Interviewer: What is the target, and where does the binder sit?

Designer: The target is the ribonuclease VapC. A 64-residue minibinder covers a mostly helical site, where nonpolar patches lie among acidic side chains and several arginines. All structures and outcomes here are computed, not measured.

Interviewer: The target sequence is: MTRYLLDSSALWRIMRDGSLAGAWREVAADGDIRSCYPQRAEFLTSARNLDQYEQFRVLFEEIYEDVAIPKSASHWIGRVQLRAAEKGAHRALSAVDLQICATAAHHGLVVLHDDADFVTVEGLAGELRQRNVRQGPL

The starting binder, our first baseline, is: RRPGMTLREYLYEKYRAEGLSEEDIRPIVKEIHSRRLDEHFEKAFSNGPFGVDGAYEAWLARRR

Computed backbone of the complex, before any changes:
């Protein structure tokens, strides 16, 4: 059974495309799409008012359950950033993206995204698994 | 419901207290979870272009 760690790019795609919402519905309903705090904080910053903020907050609370950032994340991120810097590519990898990746790699989760940066990170860290939301569940 | 407790955790705790087995609880929780998911997405789609689209555009701008 595959479990996923959500990136905001995938959630925006799902919320804006009903066919993808349908394709991922059963996985989400089973509780197999999780989230971590940095991603949720990033997503919630985009809410336009208090009502929307609460709608998004409750969505995460009820559907995309929390996964803890591991203590080892800083070491993992440091290794990946160094590899990216050796190729001149480190500036494209946001702190939030790297925290999502470190958390997913630690917990054996697949990063669920619509952002090619996660394919880049997979190339720098072979233990990372990633899935573009447009391709549907594994 | 306790602070920090997920909906899934709450429902399992509730039905265990009512004496149901894990095997019987699983489909009940899945159906409730599915209904809540559908309700969340109905709200997201019904807020129109100023709701979700505006938040999405704000998110895009910050990633640049």
């Amino acid at each position: 059974m595959t479990r996923y760690l959500l990136d905001s790019s995938a959630l925006w795609r799902i919320m804006r495309d009903g066919s993808l919402a349908g394709a991922w519905r059963e996985v989400a309903a089973d509780g197999d799409i999780r989230s971590c705090y940095p991603q949720r904080a990033e997503f919630l910053t985009s809410a336009r008012n208090l009502d929307q903020y609460e709608q998004f907050r409750v969505l995460f609370e009820e559907i995309y359950e929390d996964v803890a950032i591991p203590k080892s994340a800083s070491h993992w991120i440091g290794r990946v950033q160094l590899r990216a810097a050796e190729k001149g590519a480190h500036r494209a990898l946001s702190a939030v993206d790297l925290q999502i990746c470190a958390t997913a790699a630690h917990h054996g989760l697949v990063v669920l995204h619509d952002d090619a940066d996660f394919v880049t990170v997979e190339g720098l860290a072979g233990e990372l698994r990633q899935r573009n939301v447009r391709q549907g569940p594994l | 419901r306790r602070p920090g407790m997920t909906l899934r955790e709450y429902l399992y705790e509730k039905y265990r207290a009512e004496g149901l087995s894990e095997e019987d609880i699983r489909p009940i929780v899945k159906e409730i979870h599915s209904r809540r998911l559908d309700e969340h997405f109905e709200k997201a789609f019904s807020n129109g272009p100023f709701g979700v689209d505006g938040a999405y555009e704000a998110w895009l701008a910050r990633r640049r």

Let's say "target" whenever a residue is not the binder's. What does R8H+A55L do?

Designer: It is predicted to be deleterious. In helix 1, H8 largely gives up arginine's contact with target E65. In helix 3, A55 nestles among target W12, S46, R48 and F56, whereas leucine trades target S46 for target Q52. The space may suit a small residue, though either replacement could be responsible.

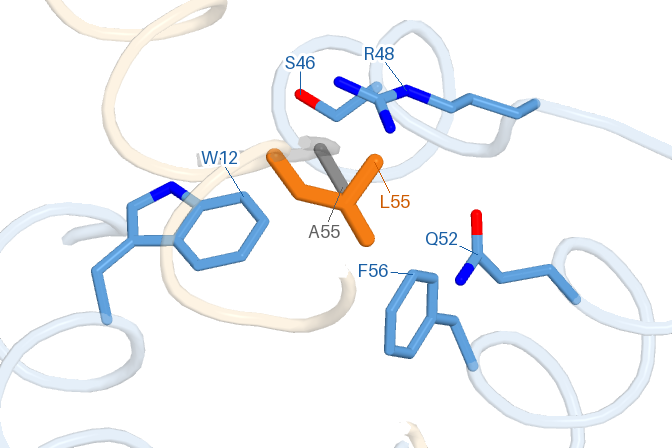
A55L near target W12, S46 and F56, with the old side chain gray, the new one orange and target residues blue. These views use one predicted model apiece and draw its polar contacts as dashes; only those that persist from model to model count as bonds in the text.

Interviewer: What about T6Y+F45Y?

Designer: That pair is predicted to be neutral, so the baseline stays. Loop residue T6 touches only target E65, while tyrosine spreads further and hydrogen-bonds to target R40. In helix 2, Y45 exchanges contact with target R16 for a hydrogen bond to the backbone of target I14. The added contacts bring no evident advantage.

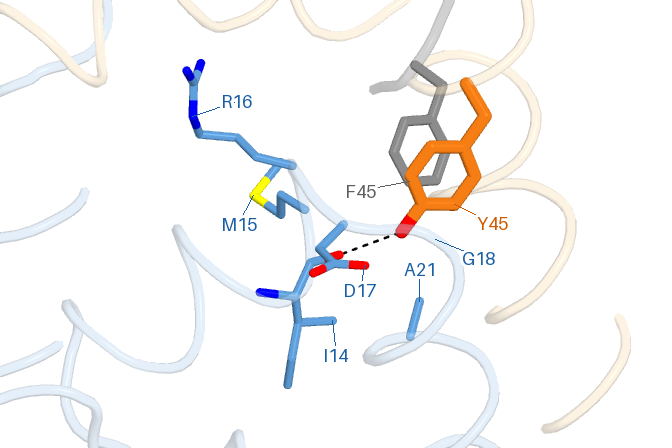
F45Y beside target I14, M15, R16 and G18.

Interviewer: And R36M+L37V, both in helix 2?

Designer: This round is predicted to be strongly deleterious. Methionine still touches target E62 but cannot keep arginine's salt bridge. The shorter V37 retains target I63 and meets target A29, yet loses target R25 and A28. Lost charge pairing and reduced reach may both matter.

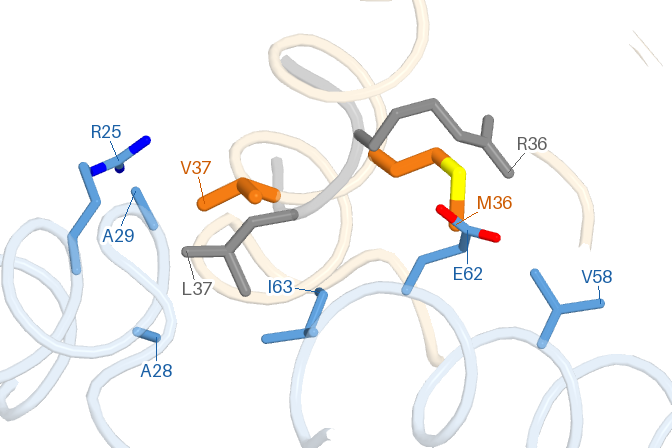
R36M+L37V among target R25, A29, E62 and I63.

Interviewer: How does L7A+K30Q compare?

Designer: Its predicted effect is neutral. In helix 1, A7 only grazes target E62, where leucine rested. In helix 2, Q30 replaces salt bridges to target E26 and D30 with a hydrogen bond to the latter, which may be compensation enough.

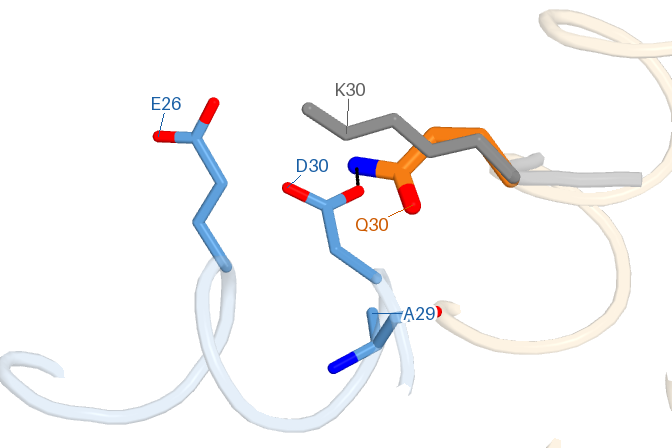
K30Q near target E26, A29 and D30.

Interviewer: What happens with T6Y+A55Y?

Designer: The combination is predicted to be deleterious. Y6 again broadens the loop's contact, while Y55 hydrogen-bonds to target Q52 but loses target S46 and R48. Since T6Y also appears in a neutral round, bulk at position 55 is the likelier cause.

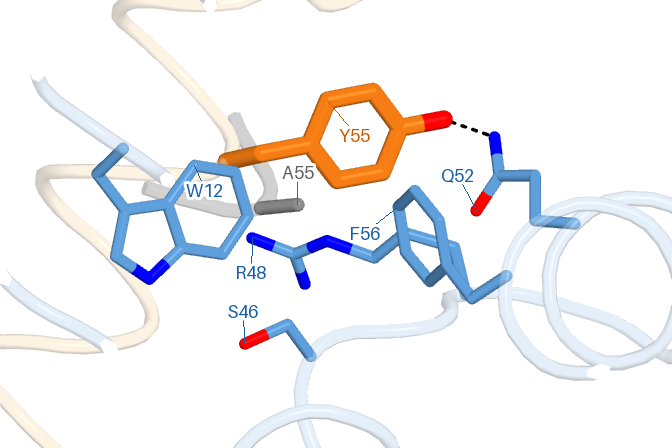
A55Y among target W12, S46, R48, Q52 and F56.

Interviewer: And with G51L+A55E?

Designer: These replacements are predicted to be deleterious. L51 loses the loop's backbone hydrogen bond to target Q52, perhaps because it needs glycine's flexibility. E55 forms a salt bridge with target R48 but gives up alanine's snug packing.

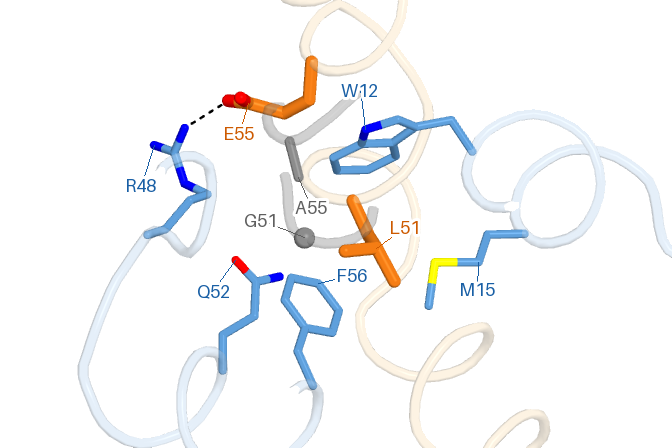
G51L+A55E near target W12, R48 and Q52, with the old binder laid onto the new pose.

Interviewer: Where does V52N+R62N land?

Designer: It is predicted to be neutral. In helix 3, N52 loses valine's contact with target W12, and N62 no longer reaches target T45 and S46. Those contacts seem dispensable, or new packing by helix 2 offsets their loss.

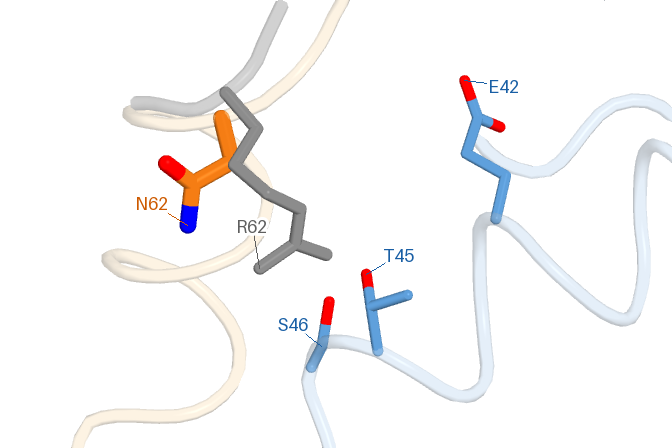
R62N near target E42, T45 and S46.

Interviewer: What of N47Y+R63A?

Designer: The prediction is deleterious. Loop position 47 only skims the target with either side chain. Alanine at the end of helix 3 removes salt bridges to target E42, D97 and D115, plausibly the greater cost.

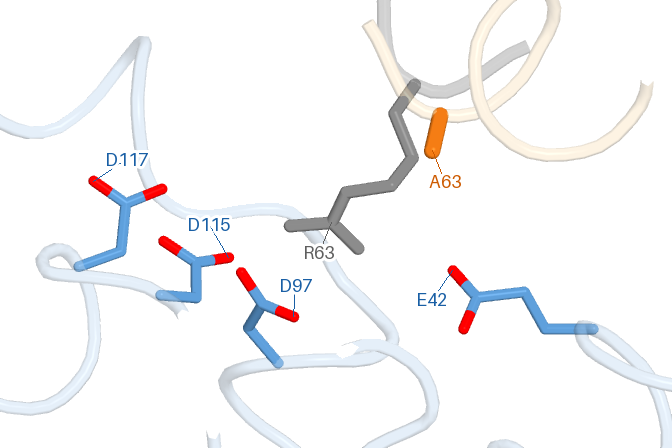
R63A facing target E42, D97 and D115.

Interviewer: How does R36H+A55Y fare?

Designer: It is predicted to be strongly deleterious. The binder has no reliable modelled placement, so its new contacts cannot explain the result. Shorter, mostly uncharged histidine may fail to replace the salt bridge to target E62, compounding the bulk at position 55.

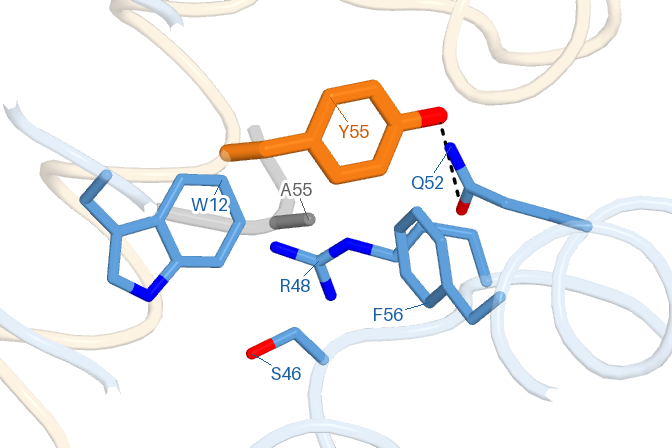
A55Y with target W12, S46, R48 and F56.

Interviewer: What follows from T6H+W59L?

Designer: This pair is predicted to be deleterious. H6 adds hydrogen bonds to the backbone around target E61. In helix 3, L59 keeps target S8, W12 and E42 and gains a backbone hydrogen bond to target S46, but loses target S9. Leucine may cover this surface less well than tryptophan's broad ring.

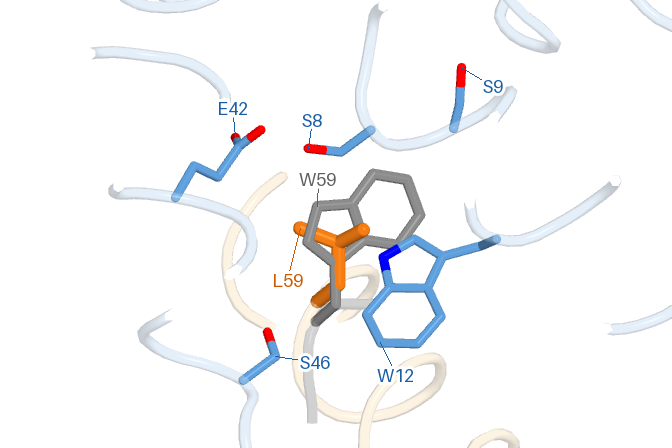
W59L beside target S8, S9, W12 and E42.

Interviewer: And D38W+R63N?

Designer: Together they are predicted to be neutral, leaving the starting binder as the baseline. In helix 2, W38 trades a salt bridge with target R25 for packing against target A21 and R25. N63 loses arginine's salt bridges, so either they are not essential or the new packing compensates.

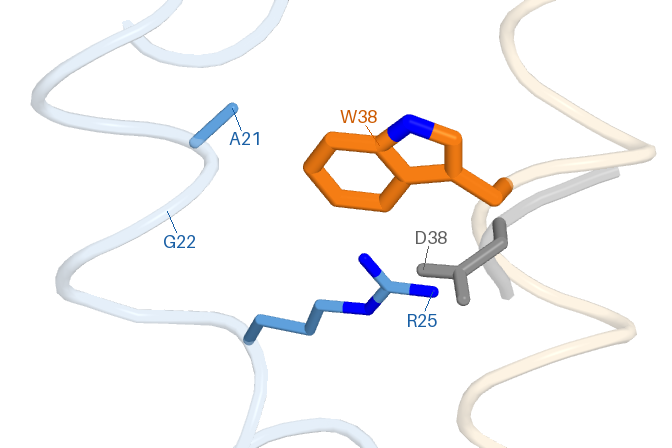
D38W near target A21, G22 and R25.

Interviewer: What does S34K+Y56F do?

Designer: It is predicted to be beneficial and becomes the baseline. In helix 2, S34 hardly reaches the target, whereas lysine lies along target R25 and forms a salt bridge with target E26. That pairing may outweigh the nearby like charge. In helix 3, F56 keeps tyrosine's contacts with target W12 and R16, so K34 is the likelier contributor, though it is not tested alone.

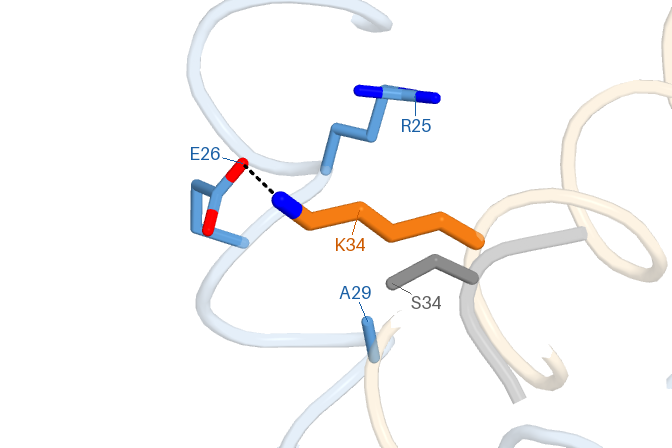
S34K beside target R25, E26 and A29.

Interviewer: From there, what about F45R+F56Y?

Designer: The predicted effect is beneficial, and both replacements enter the baseline. F45 now touches only target M15, while arginine also reaches target G18. Restored Y56 keeps the same partners. Nearby, A44 gains contact with target M15, and F50 with target D51 and Q55. Arginine's flexible stem may let this region settle closer while its charged tip stays in water.

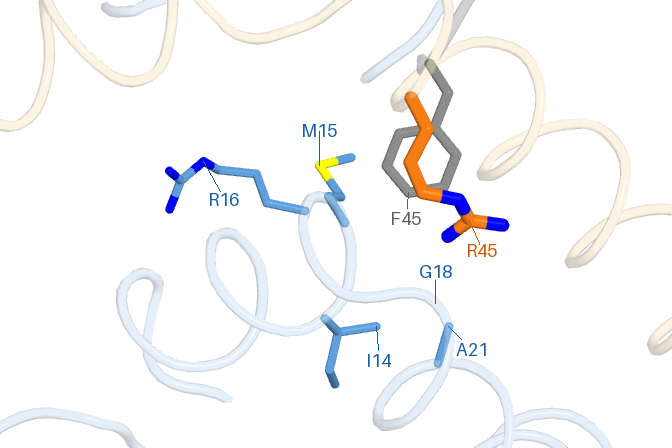
F45R near target M15, R16 and G18.

Interviewer: How about R36K+F41L?

Designer: That round is predicted to be neutral and is not carried forward. Lysine preserves the salt bridge to target E62, suggesting that positive charge is what position 36 needs. In helix 2, F41 touches target L11, I14, M15 and A21; leucine keeps only target I14, a loss this pair seems to tolerate.

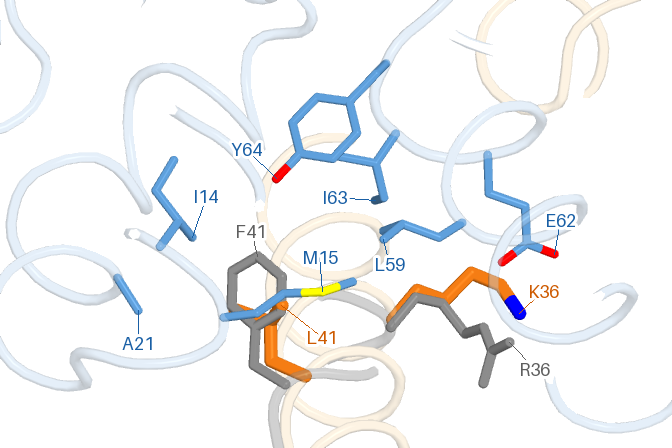
R36K+F41L with target I14, M15, A21 and E62.

Interviewer: And L7V+K30E?

Designer: These are predicted to be strongly deleterious. V7 still meets target E62, but E30 loses the salt bridges to target E26 and D30, while T6 and R8 let go of target E65. Glutamine at position 30 is tolerated in an earlier pair, so repulsion between acids is a likelier cause than the missing bridges alone.

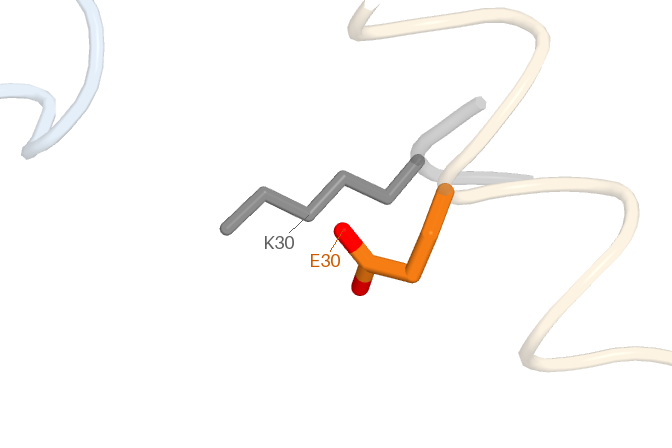
K30E, with the old binder laid onto the new pose and no target residue close enough to draw.

Interviewer: What comes of D38Y+H40V?

Designer: The outcome is predicted to be strongly deleterious. Y38 rests against target R25 without the salt bridge. In helix 2, V40 retains target V58 and L59 but loses histidine's hydrogen bond to target E62. An aromatic at position 38 also appears in a neutral round, which points tentatively to H40V.

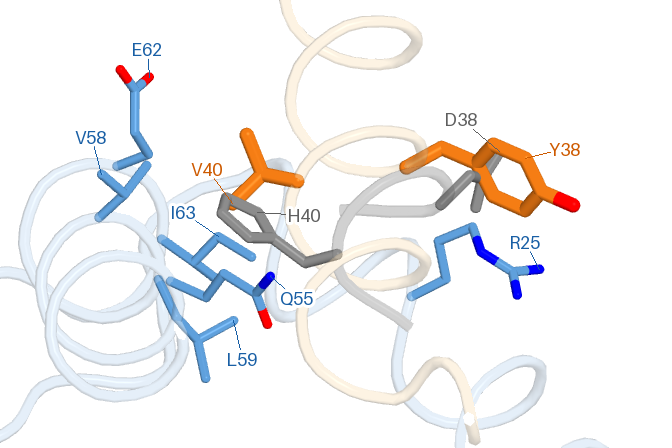
D38Y+H40V near target R25, V58, L59 and E62.

Interviewer: How does L37R+D38R turn out?

Designer: It is predicted to be deleterious. R37 leaves target R25 for target A29 and G31, while R38 switches its salt bridge from target R25 to target E26. T6, L7 and R8 lose contacts, suggesting that the long, charged side chains shift the binder.

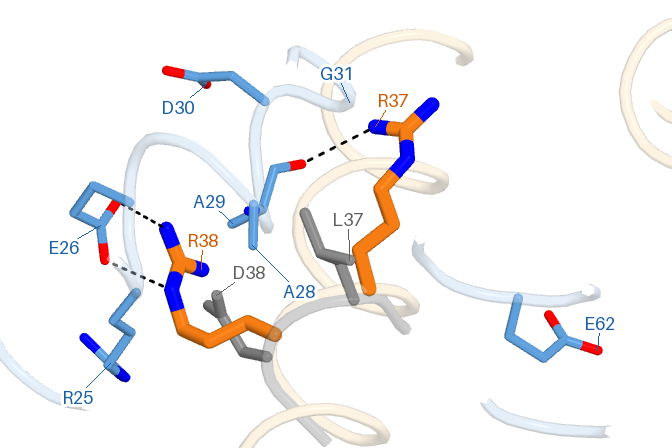
L37R+D38R near target R25, E26, A29 and G31, with the old binder laid onto the new pose.

Interviewer: And K34R+R63N?

Designer: This combination is predicted to be deleterious. R34 keeps lysine's partners, but N63 loses the salt bridge to target D115, and packing thins at F41, A44 and F50. Since R63N also occurs in a neutral pair, the cause remains uncertain.

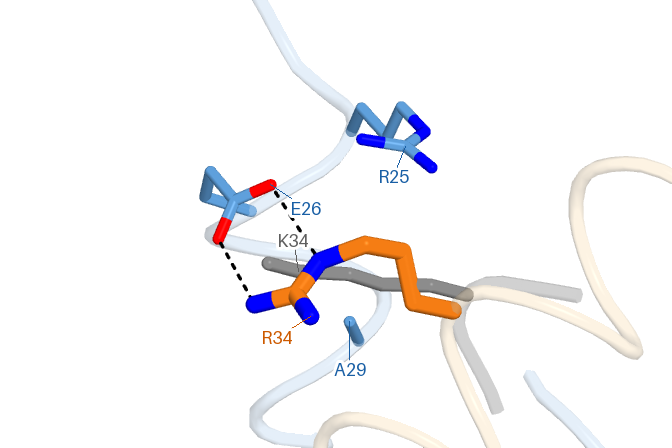
K34R beside target R25, E26 and A29.

Interviewer: Which design is best overall?

Designer: The starting binder with S34K+F45R, since position 56 returns to tyrosine. It is predicted to be far better than the start, with a confidently modelled interface. Its sequence is: RRPGMTLREYLYEKYRAEGLSEEDIRPIVKEIHKRRLDEHFEKARSNGPFGVDGAYEAWLARRR

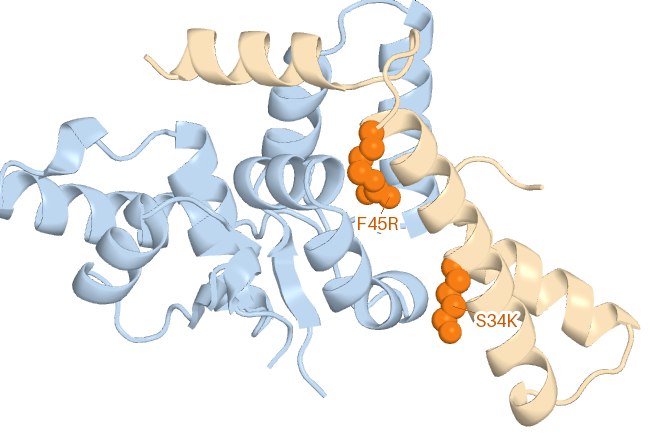
The whole final complex, with the target pale blue, the binder pale orange and the side chains of S34K+F45R as orange spheres.

Interviewer: What does this target want from a binder?

Designer: Replacements come in pairs, so individual preferences are inferences. Along helix 2, the predictions favor positive side chains facing acids: lysine at 34 near target E26, and arginine or lysine at 36 near target E62. They also favor lysine or glutamine at 30, leucine at 37, hydrogen-bonding histidine at 40, a nonpolar residue at 41 and arginine at 45.

In helix 3, they favor small A55 and aromatic rings at 56 and 59 around target W12, with weaker support for R63 near target D115. They disfavor an acid at 30, loss of charge at 36, valine or arginine at 37, valine at 40, and bulky side chains at 55.